# Mutating a nanobody against a ChsH2 OB-fold protein

The target was a ChsH2 C-terminal OB-fold domain-containing protein from Streptomyces.

Target sequence: MGPRGTVTTYCIVNIKAKNLDIEVPYVYAHIALDGADLALHGRIGGIPYDQVRMGLRVEPVWTDGGRHPDHYRPTGEPDADYETYKELL

Starting nanobody, numbered sequentially: QVQLVETGGGLVQAGGSLRLSCAASGNIFSINLMGWFRQAPGKQRELVAAINSNGNSPYADSVKGRFTISRDNTKGSVYLQMNSLKPEDTAVYYCAASSGFSLRSEDAYWGRGTQVTVSS

Here is the predicted structure of the unmutated complex.
């Protein structure tokens, strides 16, 4: 189980890259990780793409033995307060 | 290249309203994140509201419920409707835009600013 995070911002990707096996549209987000001075980019899944929003609370989804999450999904927590992530905008 | 021009600032009495506009020109379809910053005399610049290309719009607590950000992606315009203005809203307001995920990056575009003055 990796750390939870907060979507700070995101974009919707509508163009399928030749070497990606990911259906479009998909959401590519900047995610600030809890408890670390670290942010990363990741795909958001487990939610309709048009419901992804700034402040969305997310958790990693792993594949077998992977060193990186396959994607992030909503935790069900309330959205983070803007004041907690505004400096990353 | 993107250029941003703010309009709509001015002098208004407390309780009044103003609508700020920011017109973008150039490569406007590359813009993801837009927002409004303000800087009052002697204070640090603060992000007041942001809006991404999908219309998601977080606000600073000090303006929530009074200010509304909106965006026209086809024109590359962003707007700030400011209602119930207070003297503490007095500041220079700046429009900012980024093709990425942060308005604070060195690649972000900025307008010249427009003065808003709220008298008591």
């Amino acid at each position: 189980m990796g750390p939870r995070g907060t979507v700070t911002t995101y974009c919707i990707v509508n163009i399928k890259a030749k070497n990606l096996d990911i259906e479009v549209p998909y959401v590519y987000a900047h995610i600030a990780l809890d408890g670390a001075d670290l942010a990363l980019h990741g795909r958001i899944g487990g939610i309709p793409y048009d419901q992804v929003r700034m402040g969305l609370r997310v958790e990693p989804v792993w594949t077998d033995g992977g060193r990186h999450p396959d994607h992030y999904r909503p935790t069900g927590e309330p959205d983070a307060d803007y004041e907690t992530y505004k400096e990353l905008l | 290249q993107v250029q941003l021009v703010e309009t709509g600032g001015g002098l208004v009495q407390a309780g009044g309203s103003l609508r700020l506009s920011c017109a973008a020109s150039g490569n406007i379809f590359s813009i993801n994140l837009m927002g409004w910053f303000r800087q009052a005399p002697g204070k640090q610049r603060e992000l007041v509201a942001a809006i991404n290309s999908n219309g998601n719009s977080p606000y600073a607590d000090s303006v929530k419920g009074r200010f509304t950000i909106s965006r026209d992606n086809t024109k590359g315009s962003v707007y700030l409707q400011m209602n119930s203005l207070k003297p503490e809203d007095t500041a220079v307001y700046y429009c900012a835009a980024s093709s990425g995920f942060s308005l604070r990056s060195e690649d972000a575009y900025w307008g010249r600013g427009t003065q808003v003055t709220v008298s008591s």

All structures and effects described here were predicted rather than measured, so real binding may differ.

## Candidate 1

Per the model, A to P at position 50 in CDR2 probably boosted affinity. The starting nanobody had no reliable placement, whereas P50 sat against target M54, Y82 and L89. Its compact, rigid ring may have suited this hydrophobic patch. The candidate became the reference, the best design so far and the basis for further mutations.

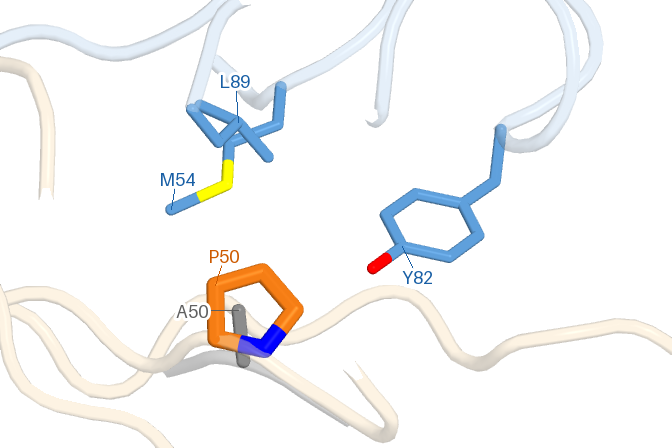
A to P at position 50, with the old side chain gray, the new one orange, and target M54, Y82 and L89 blue. These views use one predicted model apiece and draw its polar contacts as dashes; the discussion ignores those that don't recur across predictions.

## Candidate 2

Relative to the reference, P to V at position 58 in CDR2 was predicted to strongly favor complex formation. Both residues rested on target M54 and Y82, but binder N52 gained a hydrogen bond to target T9. Removing proline's backbone constraint perhaps let CDR2 settle better. V58 was carried forward.

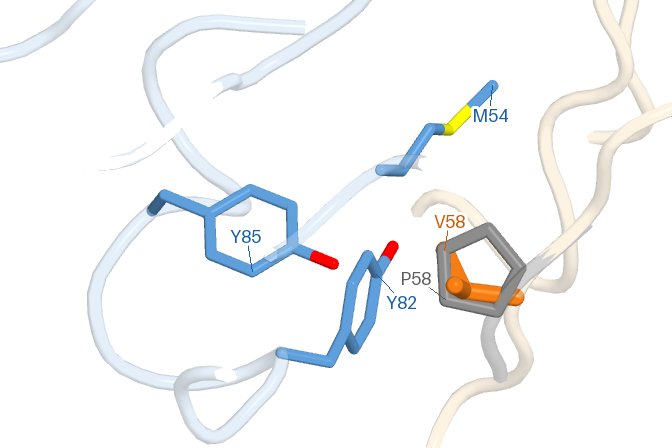
P to V at position 58, beside target M54, Y82 and Y85.

## Candidate 3

Introduced into the reference, F to G at position 101 in CDR3 produced a large loss in predicted binding. The phenyl ring had covered target strand residues T9, Y10, C11, Y28, H30 and H41, while glycine only grazed T9, L88 and L89. Binder N52 also lost its hydrogen bond to target T9 and its packing against M54. The ring apparently served as an anchor.

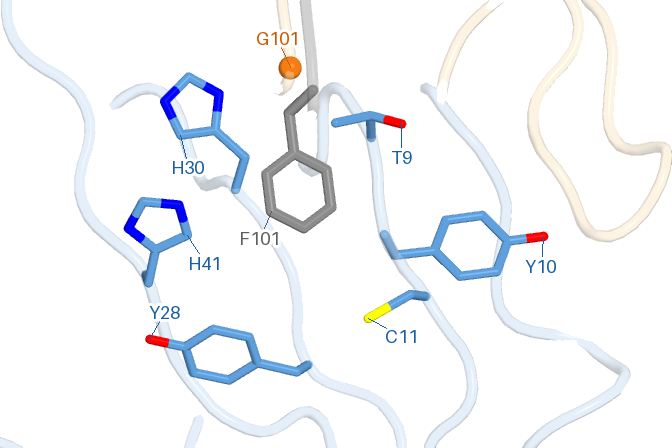
F to G at position 101, among target T9, Y10, C11, Y28, H30 and H41.

## Candidate 4

I to Y at position 51, Y to H at position 59 and R to K at position 104, when placed in the reference, shifted modelled binding sharply downward. Both CDR2 positions remained marginal contacts. In CDR3, lysine kept arginine's salt bridge to target E87 but lost its packing on E87 and L89 and its hydrogen bond to L89's backbone. Hydrogen bonds around target T9 and Y10 also rearranged. Charge alone may have been insufficient, though lysine was not tested separately.

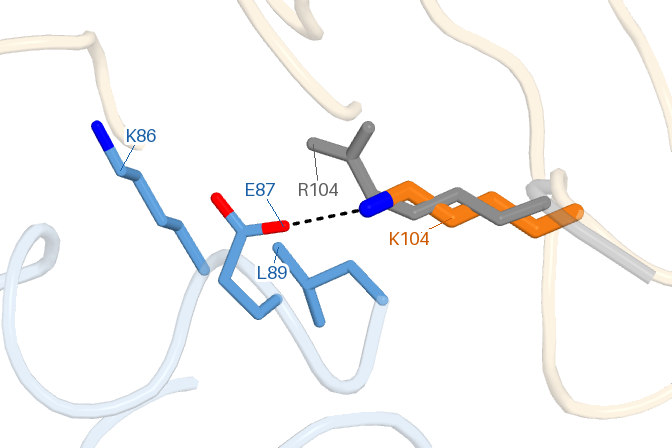
R to K at position 104, near target K86, E87 and L89.

## Candidate 5

Per the model, P to L at position 50, N to Y at position 52 and R to K at position 104 probably lowered affinity greatly. No dependable pose emerged. Binder N52 had hydrogen-bonded to target T9 and the backbone of Y10, a polar fit that bulky tyrosine might have spoiled, although any of the mutations could have contributed.

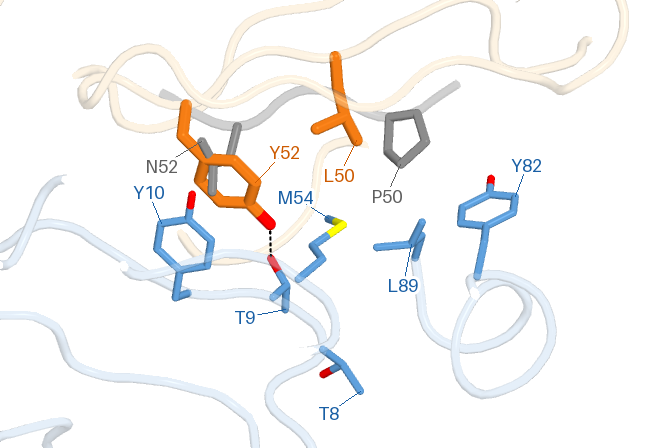
N to Y at position 52 and P to L at position 50, near target T9, Y10, M54 and Y82.

## Candidate 6

Relative to the reference, S to A at position 57 seemed to leave predicted complex formation about the same. Neither CDR2 residue held a lasting target contact, suggesting that the hydroxyl was dispensable. The reference stayed unchanged.

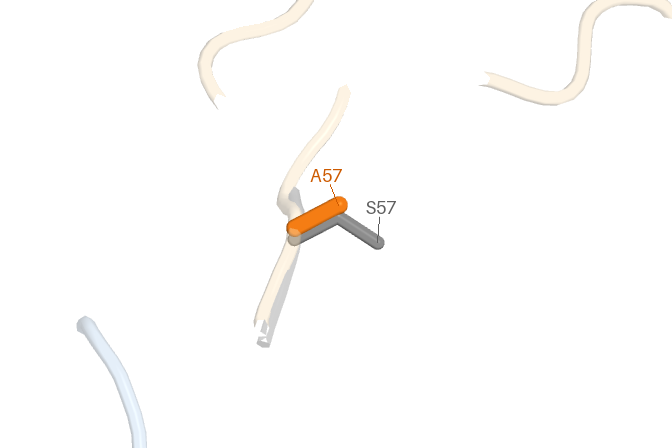
S to A at position 57, with no target residue nearby.

## Candidate 7

Introduced into the reference, R to P at position 104 produced a steep loss in computed binding. The nanobody could no longer be placed reliably. Proline lacks the charge and hydrogen-bond donors with which arginine had engaged target E87 and L89, and it may also have bent CDR3.

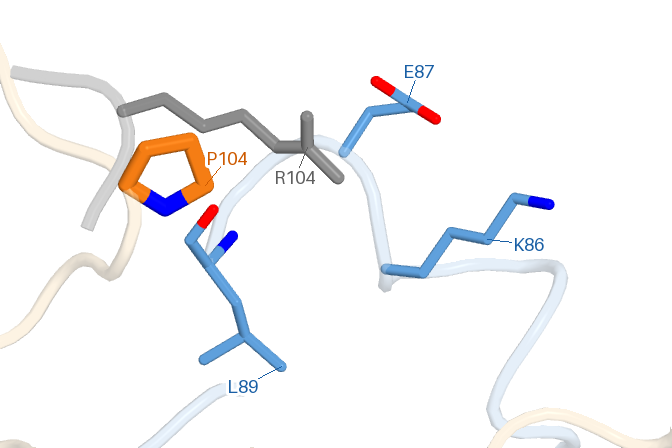
R to P at position 104, overlaid on the reference pose near target K86, E87 and L89.

## Candidate 8

S to A at position 57, Y to F at position 59 and S to L at position 99, when placed in the reference, left expected binding roughly where it was. Positions 57 and 99 made no consistent contact, and either ring at 59 merely brushed target Y82. The added hydrophobicity presumably had little to act on, and the candidate was set aside.

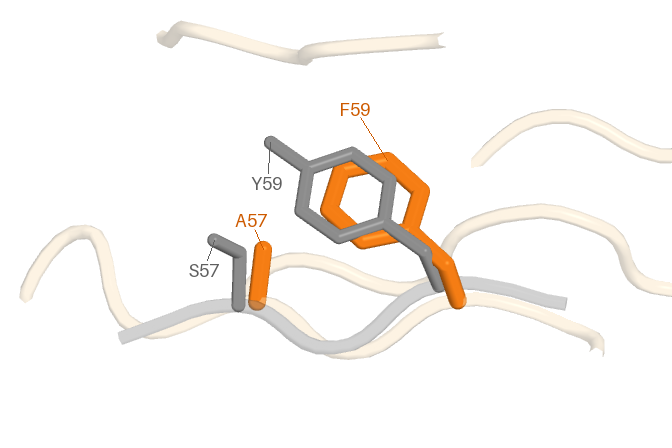
Y to F at position 59 and S to A at position 57, with no target residue close enough to draw.

## Candidate 9

Per the model, P to M at position 50, F to M at position 101 and S to L at position 102 probably cut affinity severely. The pose became uncertain. Binder S102 had only skimmed target L88 and L89, so trading the well-packed rings at 50 and 101 for flexible chains seemed the likelier cause.

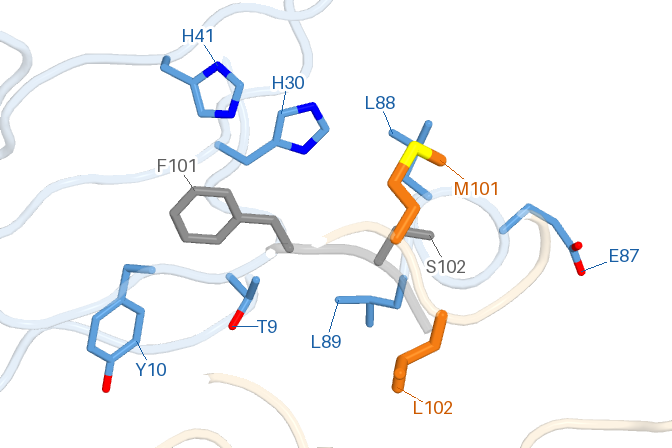
F to M at position 101 and S to L at position 102, overlaid on the reference pose near target Y10, H30 and L88.

## Candidate 10

Relative to the reference, N to H at position 54, F to Y at position 101 and R to K at position 104 were predicted to strongly disfavor complex formation. In CDR2, histidine stayed against target Y10 and I12 and added a hydrogen bond to I12's backbone. However, tyrosine lost contact with target Y28, and lysine, despite keeping the salt bridge and bonding to target K86's backbone, no longer engaged L89. Those losses may have outweighed the gains.

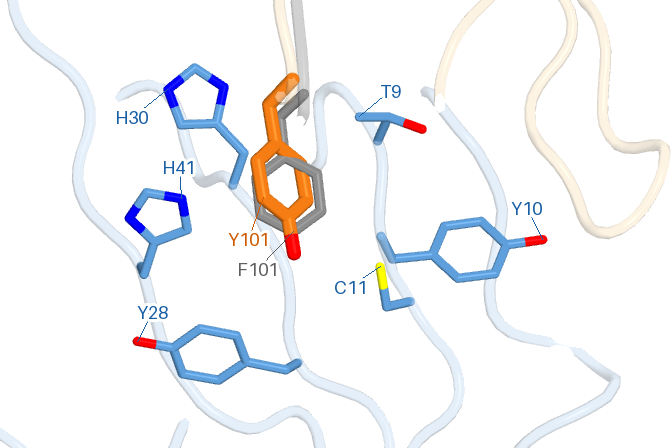
F to Y at position 101, among target Y10, Y28, H30 and H41.

## Candidate 11

Introduced into the reference, N to F at position 52, Y to T at position 59 and F to A at position 101 produced a major loss in modelled binding. F52 packed against target T9, Y10 and M54 without asparagine's hydrogen bonds. A101 reached only target T9 and Y10, and T59 remained peripheral. Binder L47 also lost its backbone hydrogen bond to target Y82, and new bonds elsewhere apparently could not compensate.

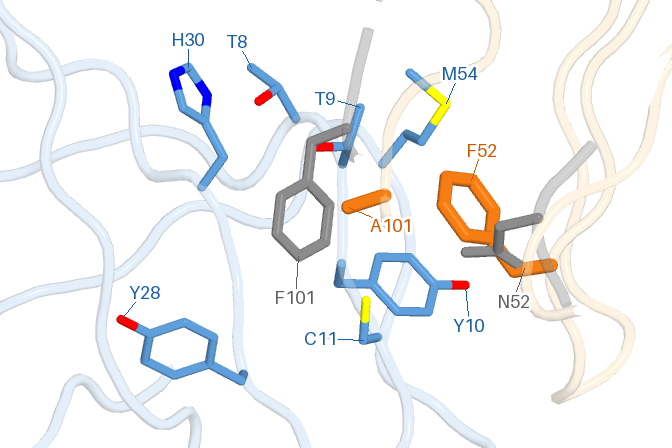
F to A at position 101 and N to F at position 52, near target T9, Y10, Y28 and M54.

## Candidate 12

N to R at position 52, N to R at position 54 and F to R at position 101, when placed in the reference, shifted predicted binding very unfavorably. No trustworthy pose remained. The original residues had all pressed against target Y10, where a cluster of long, positive side chains would plausibly be hard to bury.

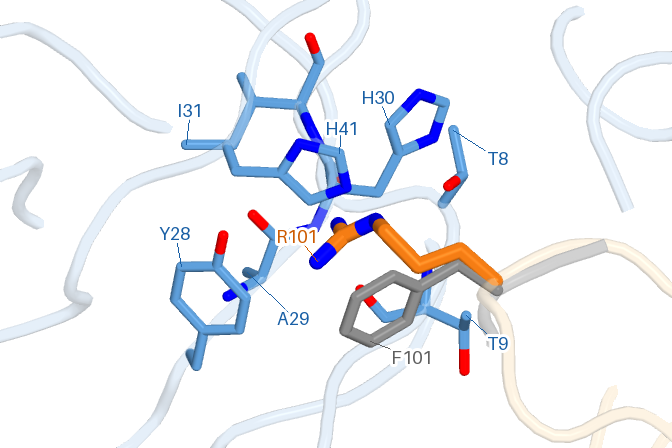
F to R at position 101, overlaid on the reference pose near target T9, Y28, H30 and H41.

## Candidate 13

Per the model, G to R at position 55, S to A at position 57 and Y to F at position 59 probably raised affinity. None of these CDR2 residues touched the target firmly, before or after. Elsewhere, binder L33 gained packing on target L89, while binder P50 lost contact with target M54. The contacts did not clearly explain the gain, and R55 was never tested alone. This candidate became the reference.

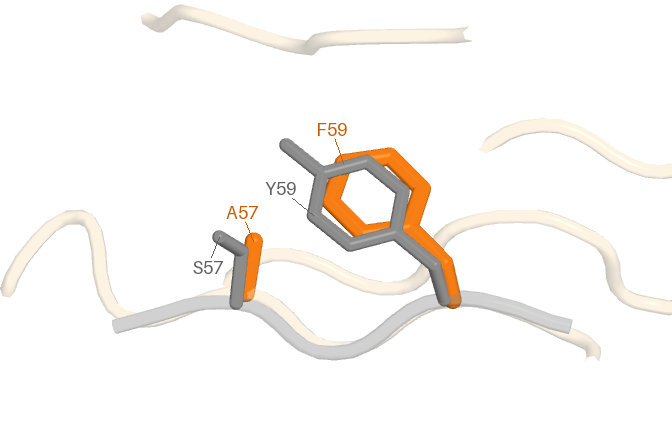
Y to F at position 59 and S to A at position 57, with no target residue within drawing range.

## Candidate 14

Relative to the reference, P to A at position 50, V to P at position 58 and S to E at position 99 seemed to heavily disfavor complex formation in the model. A50 made only faint contact with target Y82 and L89, P58 kept target M54 but lost Y82, and binder L33 slipped off target L89. E99 found no stable partner. Reversing the early gains likely loosened the hydrophobic packing.

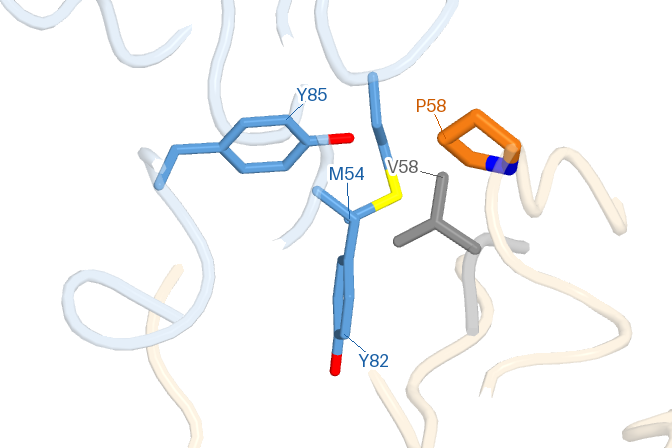
V to P at position 58, beside target M54, Y82 and Y85.

## Candidate 15

Introduced into the reference, I to L at position 31 produced essentially no net change in predicted binding. This conservative CDR1 swap involved no persistent target contact and was not kept.

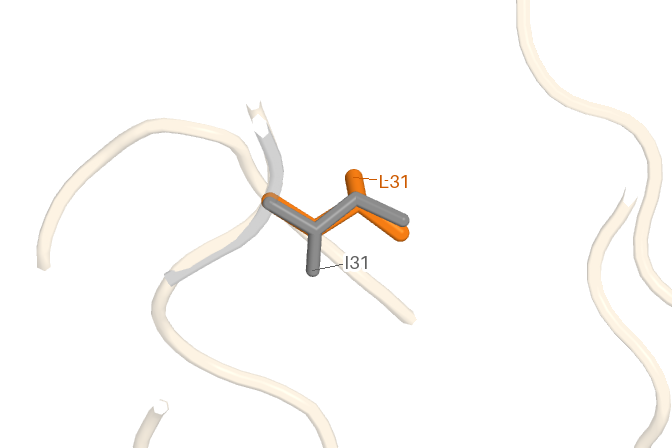
I to L at position 31, with no target residue nearby.

## Candidate 16

E to P at position 106, when placed in the reference, left computed binding about level. Neither CDR3 residue steadily engaged the target, which may explain why losing a charge and stiffening the backbone mattered so little. The reference kept E106.

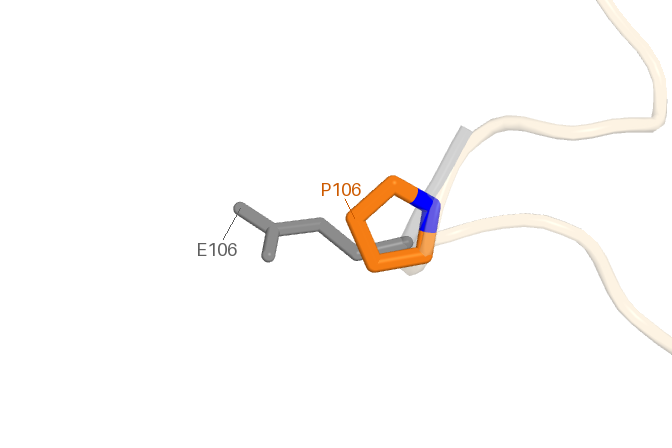
E to P at position 106, with no target residue close enough to show.

## Candidate 17

Per the model, R to L at position 104 probably lowered affinity by a wide margin. Leucine still lay against target E87 and L89, but lost the salt bridge to E87 and the hydrogen bonds to the backbones of K86, E87 and L89. Binder L33 also left target L89. The end of this target helix appeared to need arginine's polar head as well as packing.

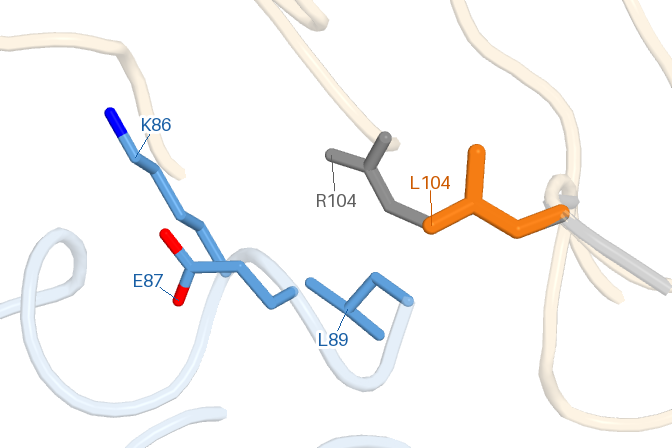
R to L at position 104, near target K86, E87 and L89.

## Candidate 18

Relative to the reference, L to S at position 33, I to T at position 51 and N to S at position 52 were expected to greatly hinder complex formation. The model found no convincing arrangement. In CDR1, L33 had bridged target T9 and L89, and serines were perhaps too short to replace that packing or binder N52's hydrogen bonds. Binder I51 had been only a glancing contact.

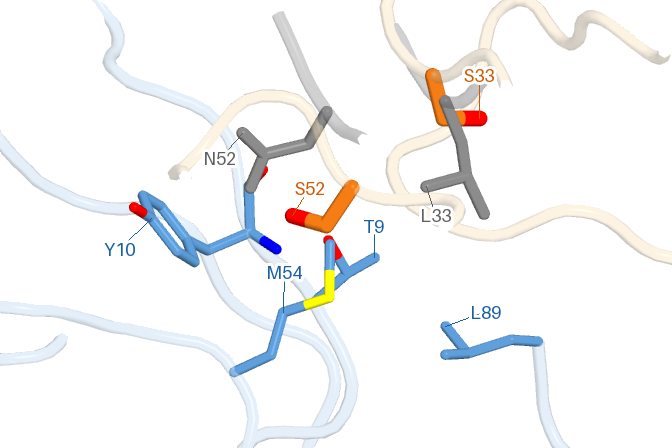
N to S at position 52 and L to S at position 33, overlaid on the reference pose near target T9, Y10, M54 and L89.

## Candidate 19

Introduced into the reference, P to A at position 50, N to H at position 54 and N to V at position 56 produced a large drop in predicted binding. The placement again became unreliable. Binder N54 had hydrogen-bonded to target Y10, and binder N56 to the backbone of target M54, a bond that valine's side chain cannot make. Losing the proline could equally have contributed.

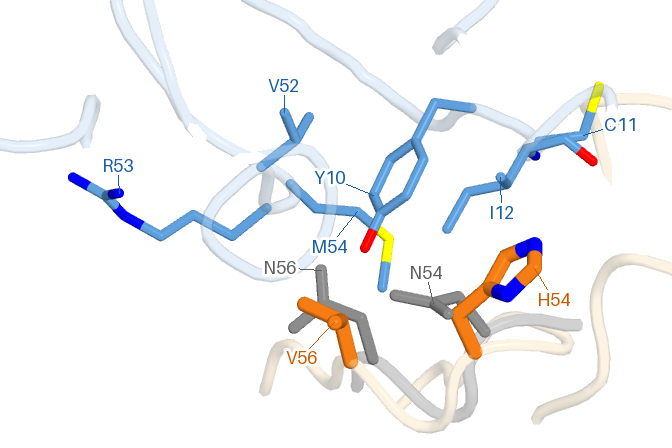
N to V at position 56 and N to H at position 54, near target Y10, I12, R53 and M54.

## What the predictions favored

Candidate 13 was the best overall, with a confidently modelled interface and far better predicted binding than the start. It carried P50, R55, A57, V58 and F59.

Final sequence: QVQLVETGGGLVQAGGSLRLSCAASGNIFSINLMGWFRQAPGKQRELVAPINSNRNAVFADSVKGRFTISRDNTKGSVYLQMNSLKPEDTAVYYCAASSGFSLRSEDAYWGRGTQVTVSS

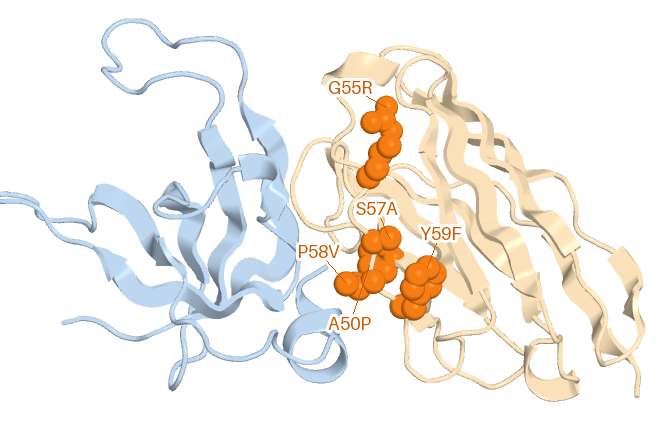
The final complex, with the target pale blue, the binder pale orange and the mutated side chains as orange spheres.

The predictions favored a binder with a phenyl ring at 101 to cover the target's strands, and arginine at 104 to pair with target E87 and hydrogen-bond to the nearby backbone. They also favored nonpolar P50 and V58 on the target patch formed by M54, Y82 and L89, joined by binder L33 and framework residues L47 and A60. Binder asparagines at 52, 54 and 56 supplied hydrogen bonds around target T9, Y10 and M54, although these positions were only mutated in combinations.

The clearest things to avoid in the binder were removing the ring at 101 and putting proline or leucine at 104. Every combination with lysine at 104, or with a replacement for P50 or N52, also fared much worse in the model. Peripheral binder positions 31, 57 and 106 tolerated the mutations tried.